# Side-chain changes in a minibinder against a DUF402 domain-containing protein

The target is a DUF402 domain-containing protein from Bacillales.

Target sequence: MENNMITVQALKYGDRLHYEWSTTLLEQTDTHIFVLGEQGRKLKHYTKDQIFTVENWTIEFFSFDSWFTVSADVVGGEINQYYCNINQPAKIQDNVVSFVDLDLDLVYRNDRWMVVDEDEFASNAIKFGYPSELIHRARKELEGLQERISKKLFPFDGAIEQFIGIIP

Starting binder sequence: NEERAKEIAKANEKAEEYFLKALREVIEEAKKDGDKEAVRRKGMEIIFDKGPGDRDKQLIGFQVLRKLLEELQ

Predicted complex (target, then binder):
């Protein structure tokens, strides 16, 4: 039972722990992992030294090869939001999935995809010392993600939605 | 400078206050249906539809929603 629990850690550049929350394994392959975030789970926010309660179920996708994540926020049996981070590819070790968040986010809400936090990206690039190569890569990966979404390529081909039925 | 930092902090505080007010108004209307889970669901829909787009502020929205549900009981 507990051996399918996956701890997710979002890091800032330089391996600075930012968020941590527990999930349940849905599916893992050599290239990716899907996990389930249970309604009511605690998110430990290390930067604010606070614990938040997440009020909805999520289906979460982490790629070991690609520079993005996808979180589908489920309310009332339906996905209300898709939230994608631009990040360095995720890693898994000892049931911990971790990724280095690069601040750029792509969010589906109000029937459209919107880029958010570009000013945070610029600020953190200075604060954490992103090399120019990393800045260029993060922007390229954001464009690639937008293209992947428009072409309905995995995991935007229905792969995330297949798990909605397991949510009570 | 300090004046600019204070202006930004004040603007952020106002934005949170406005969001809280809007969230409370929606919850009060939805509460007329008498189903506590339906009220929570409507609050979450507003957070994702009308609230700030970034994850940190959505977490704050969840915190506010939980407190509002407790206050309205």

All structures and binding effects described here are computed predictions, not laboratory measurements.

## Design 1: L59F and F62P

With L59F and F62P, predicted binding is much weaker than for the starting binder, which remains the parent sequence. In binder helix 3, Leu59 originally rests against target Tyr19, Leu43 and Phe52, and Phe62 against target Val54 and Glu55. The variant cannot be placed reliably. Proline probably disrupts the helix, although crowding by the larger Phe59 could also contribute.

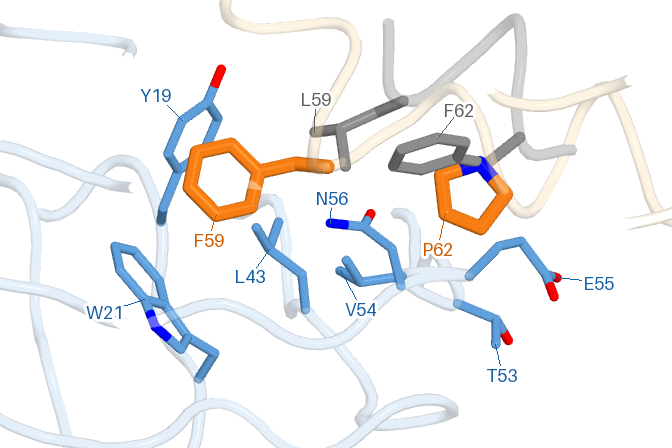
L59F and F62P laid onto the parent's pose near target Tyr19, Leu43, Val54 and Glu55, with old side chains gray, new ones orange and target residues blue. The close-ups each come from a single predicted structure, whose polar contacts are dashed; some don't hold up in repeat predictions, and the text doesn't count them.

## Design 2: R66H

The predicted effect of R66H is positive, and the change enters the parent sequence. Both side chains lie against target Thr53 from helix 3, but histidine replaces the salt bridge to target Glu55 with a hydrogen bond. Binder Arg40 also gains packing against target Gln39 and Glu55. A compact, largely neutral ring may suit a site that has the target's positive Lys42 nearby.

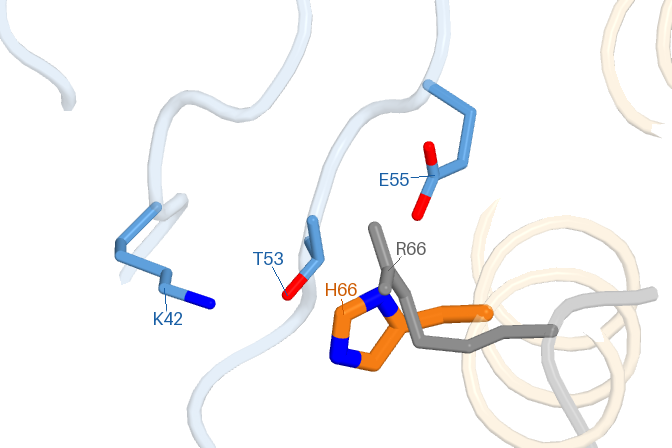
R66H beside target Lys42, Thr53 and Glu55.

## Design 3: D56W

D56W makes predicted binding far weaker and is dropped. In the parent sequence, Asp56 of helix 3 hydrogen-bonds to target Tyr19 and His45 and forms a salt bridge with target Lys48. No dependable complex emerges with tryptophan, which lacks the charge and is probably too bulky for this polar site.

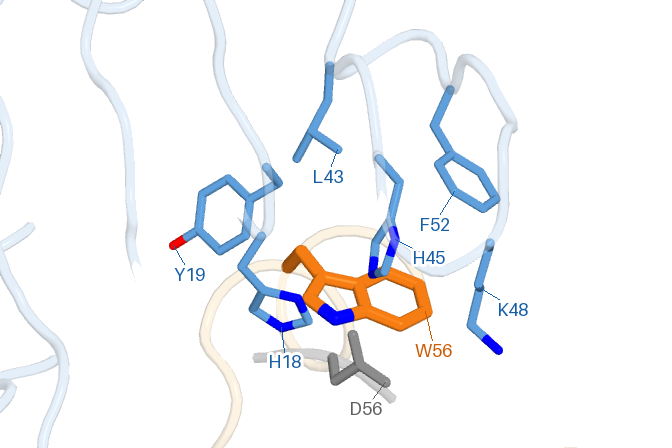
D56W among target Tyr19, His45 and Lys48.

## Design 4: E37L and E45M

The design carrying E37L and E45M is inferior by the score, so neither change is kept. In helix 2, Leu37 loses the marginal contact of Glu37 with target Gln39. Glu45 lies against target Val75, whereas Met45 only brushes target Asn80. The added hydrophobic groups seem to find little to cover, though their effects cannot be separated.

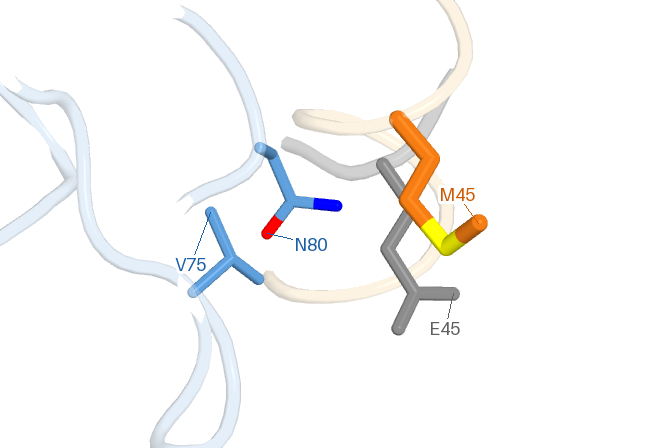
E45M near target Val75 and Asn80.

## Design 5: N1S

N1S leaves predicted binding essentially unchanged, and the parent sequence stands. Neither asparagine nor serine at the binder's amino terminus makes a lasting contact with the target, consistent with the neutral result.

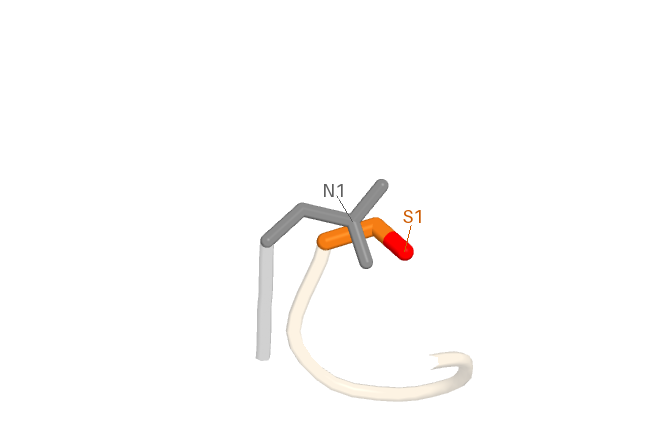
N1S, with the old binder laid onto the new pose and no target residue close enough to draw.

## Design 6: R40N

Predicted binding is weaker with R40N, which is discarded. From helix 2, Arg40 lies along target Gln39 and Glu55 and forms a salt bridge with the latter. Asparagine merely grazes Gln39, and binder Phe48 and Asp49 lose backbone hydrogen bonds with target Arg109 and Asn110. Arginine's reach and charge both appear useful here.

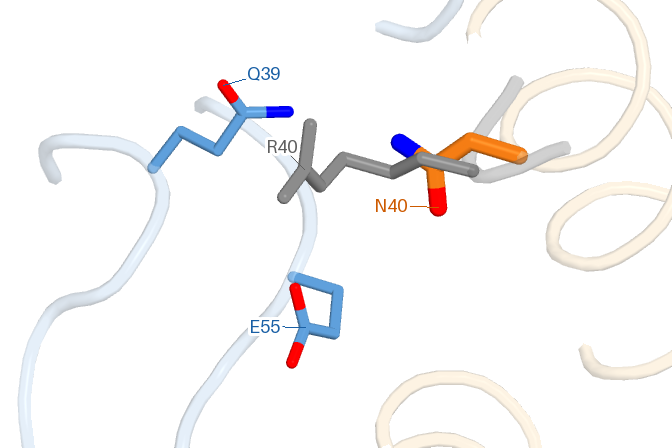
R40N next to target Gln39 and Glu55.

## Design 7: V39I and H66R

Together, V39I and H66R have a strongly negative predicted effect and are not retained. Binder position 39, in helix 2, makes no stable target contact in either form. Arg66 restores the salt bridge to target Glu55, but binder Leu65 and Leu69 lose their packing against that residue. Undoing Design 2 plausibly explains part of the decline, but the contacts do not account for its size.

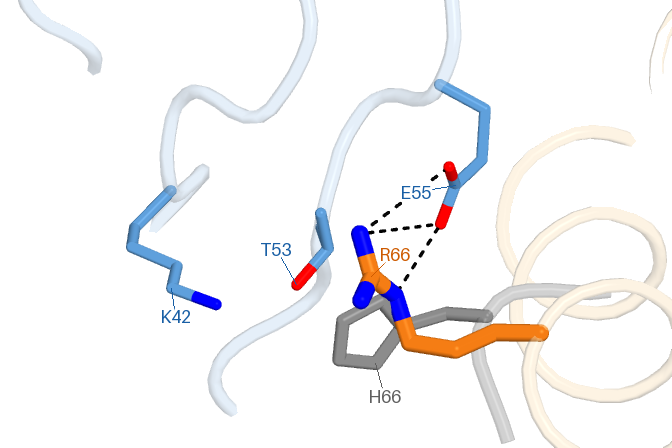
H66R with target Lys42, Thr53 and Glu55.

## Design 8: M44L and K50Y

The predicted effect of M44L with K50Y is about neutral, leaving the parent sequence in place. In helix 2, leucine covers the same target residues as Met44, namely Glu55, Asn56 and Val75, which suggests that either hydrophobic side chain can serve. Binder Lys50 has only a glancing contact with target Arg109, so little seems lost when tyrosine fails to keep it.

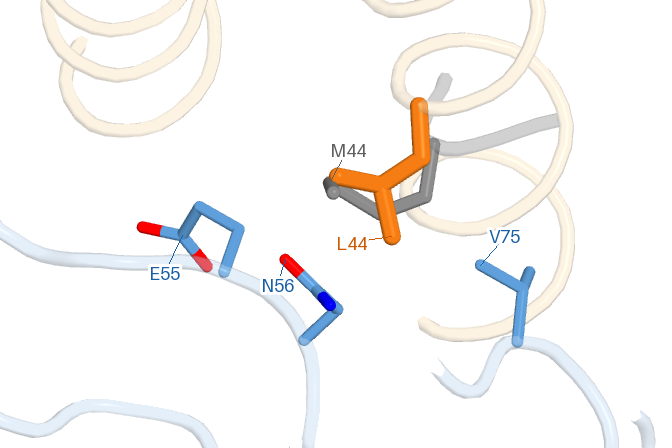
M44L against target Glu55, Asn56 and Val75.

## Design 9: Q58M

Q58M is far inferior by the score and is set aside. Gln58, in helix 3, hydrogen-bonds to target Gln81. Methionine is similar in length but lacks the amide, and hardly meets that residue. Backbone hydrogen bonds linking binder Asp49 and Pro52 to target Asn110 and Arg109 also disappear, so the glutamine may help seat the neighboring binder loop.

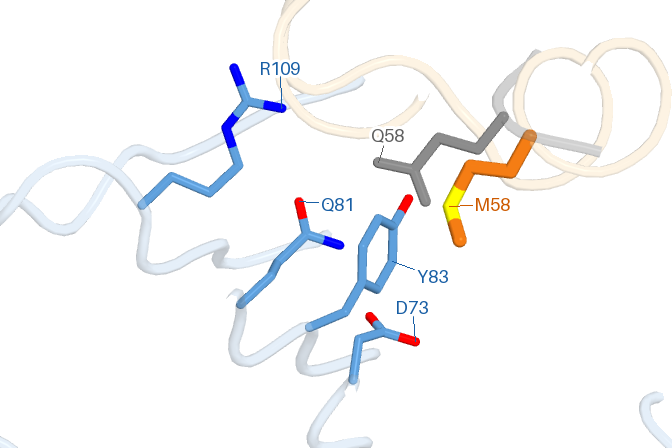
Q58M near target Asp73, Gln81, Tyr83 and Arg109.

## Design 10: R55T

R55T gives much weaker predicted binding, so the parent sequence keeps its arginine. Arg55 reaches from helix 3 to form a salt bridge with target Asp73, and engages target Tyr83 through packing and a backbone hydrogen bond. The variant has no trustworthy binding position, presumably because short, uncharged threonine cannot replace this anchor.

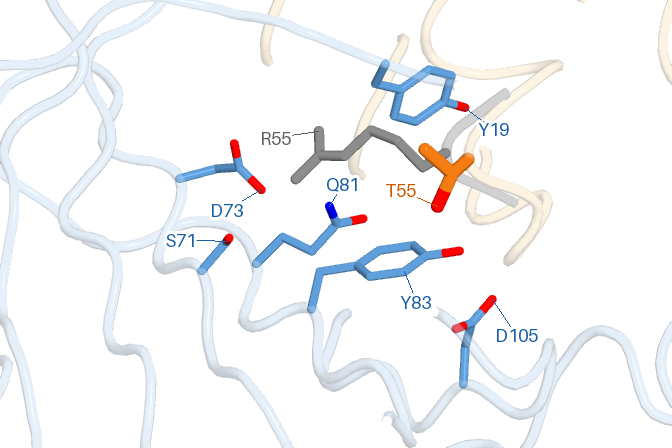
R55T laid onto the parent's pose, near target Tyr19, Asp73 and Tyr83.

## Design 11: F48I and H66R

Combining F48I with H66R has a large negative predicted effect, and both are dropped. Phe48, in helix 2, spans target Asn56, Asp73, Val75, Asn80 and Gln81, while the smaller isoleucine misses Val75 and Asn80. Binder Arg66 again exchanges the hydrogen bond to target Glu55 for a salt bridge. The lost aromatic surface probably adds to the cost of that reversion.

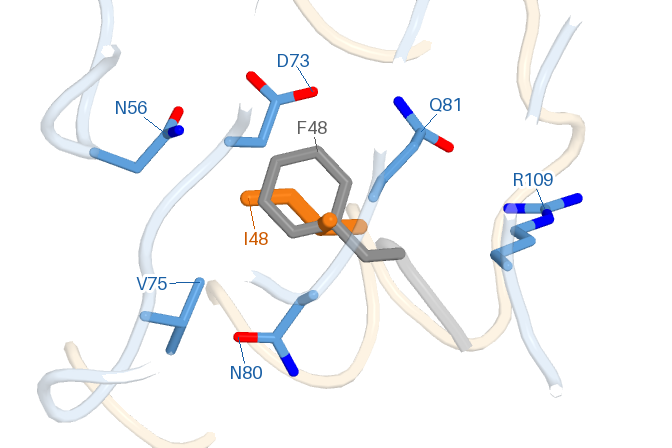
F48I among target Asn56, Asp73, Val75, Asn80 and Gln81.

## Design 12: E45N and F62Q

With E45N and F62Q, predicted binding is stronger, and both join His66 in the parent sequence. In helix 2, Asn45 trades packing against target Val75 for a hydrogen bond to target Asn80. In helix 3, Gln62 preserves the contact with target Val54 and adds hydrogen bonds to target Asn56 and the backbone of target Glu55. The amides appear to satisfy polar groups that the old side chains leave unused, but neither change can be credited alone.

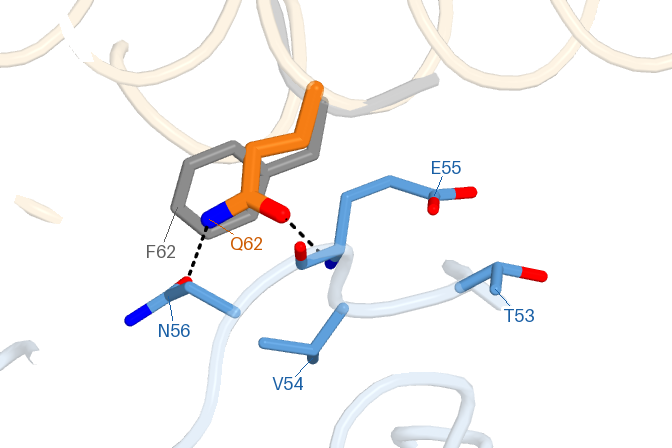
F62Q alongside target Val54, Glu55 and Asn56.

## Design 13: R40Y and L69E

The pairing of R40Y and L69E is much inferior by the score and goes no further. Binder Tyr40 lies against target Val75, giving up arginine's salt bridge to target Glu55. In helix 3, Glu69 loses leucine's packing against that same glutamate, and the binder shifts on the target. Removing a positive charge and adding a negative one near Glu55 may together drive the movement.

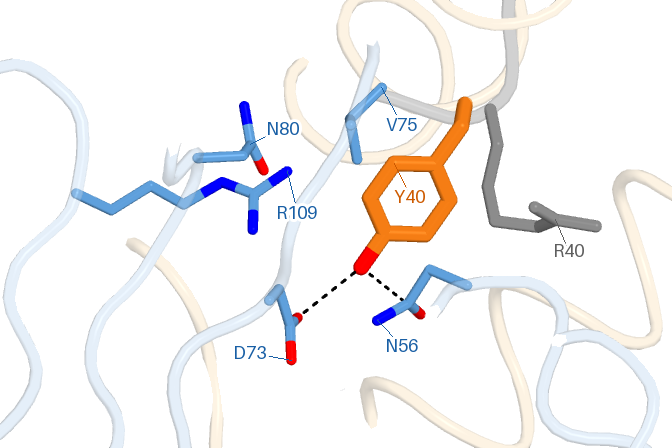
R40Y near target Asn56, Val75 and Asn80, with the old binder laid onto the new pose.

## Design 14: N45L and H66K

N45L plus H66K weakens predicted binding, and the parent sequence is retained. Binder Leu45 touches target Val75 and Asn80 but cannot make asparagine's hydrogen bond. Binder Lys66 stays against target Thr53, loses the bond to target Glu55 and brings its charge close to target Lys42. Either lost bond, or the repulsion, could be responsible.

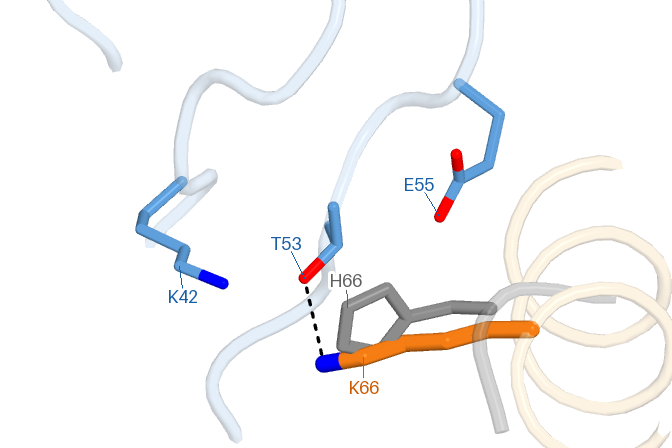
H66K beside target Lys42, Thr53 and Glu55.

## Design 15: R41I

R41I is about level with the parent sequence by the score and is not adopted. At this helix 2 position, both arginine and isoleucine rest on target Val75 and Gly76. The contact seems to depend on aliphatic surface more than on charge.

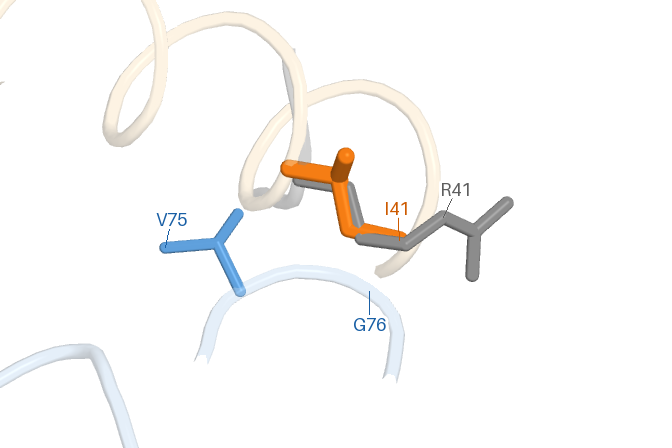
R41I against target Val75 and Gly76.

## Design 16: F48D

The predicted effect of F48D is strongly negative, so phenylalanine stays. Binder Asp48 hydrogen-bonds to target Asn80 and touches target Arg109, but it forfeits the ring's broad packing and puts a negative charge near target Asp73. Binder loop residues Gly51 and Pro52 also lose their backbone hydrogen bonds with Arg109. The new polar contacts apparently cannot repay these losses.

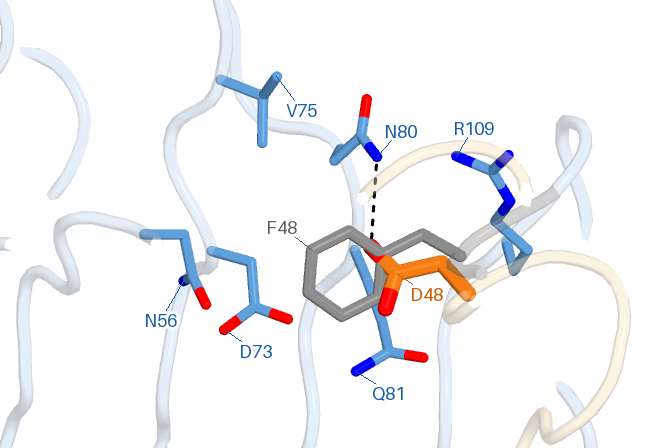
F48D near target Asp73, Asn80 and Arg109.

## Design 17: H66R

On its own, H66R gives weaker predicted binding, and histidine is kept. Binder Arg66 still lies against target Thr53 and Glu55, but it lacks the hydrogen bond to Glu55 and approaches the like-charged target Lys42. Binder Gln62 also loses its bond to target Asn56. As in Design 2, a compact polar ring seems to fit better than a long cation.

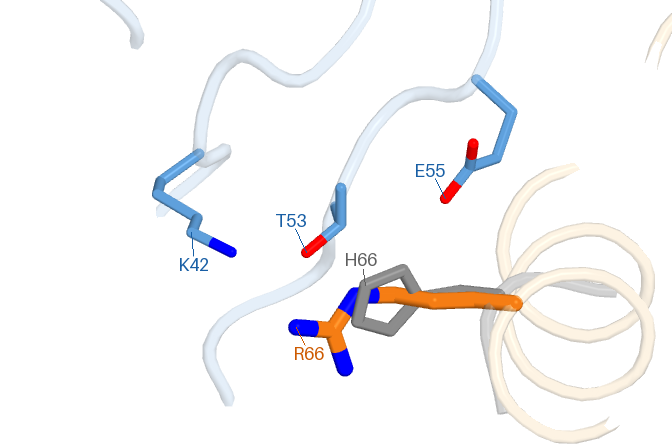
H66R next to target Lys42, Thr53 and Glu55.

## The sequence with E45N, F62Q and R66H

The best design overall is Design 12, which carries E45N, F62Q and R66H. Its predicted binding is much stronger than that of the starting binder, and its interface is modelled with confidence.

Final binder sequence: NEERAKEIAKANEKAEEYFLKALREVIEEAKKDGDKEAVRRKGMNIIFDKGPGDRDKQLIGQQVLHKLLEELQ

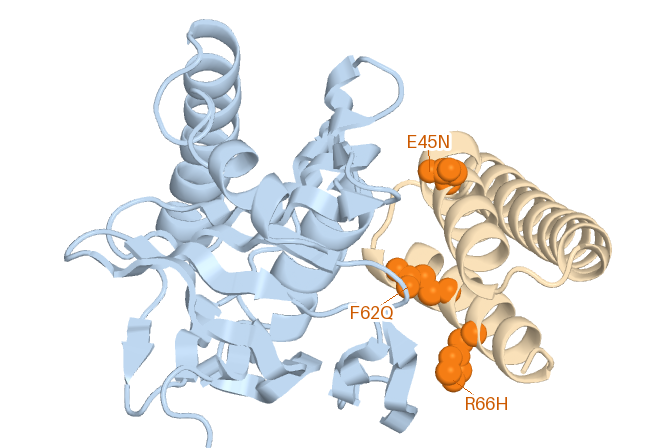
The whole final complex, with the target pale blue, the binder pale orange and the side chains that differ from the start as orange spheres.

## What the predictions favor

On binder helix 2, the predictions favor a broad aromatic side chain at position 48, covering the target patch around Val75 and Gln81, and a long cation at 40 to pair with target Glu55. On helix 3, they favor arginine at 55 for target Asp73 and Tyr83, and an amide at 58 for target Gln81. Aspartate at 56, beside target His45 and Lys48, is much preferred to tryptophan.

Hydrogen-bonding side chains with little or no charge distinguish the best design. Histidine at binder position 66 engages target Glu55, while the amides at 45 and 62, supported only as a pair, reach target Asn80, Glu55 and Asn56. Binder positions 41 and 44 appear to accept other aliphatic side chains that preserve their packing.

The predictions argue against shortening binder Arg40 or Arg55, removing the amide at 58, placing an acid at 48 near target Asp73, or placing a long cation at 66 near target Lys42. Proline within helix 3 and an acid at binder position 69 are also suspect, although each occurs only alongside another change.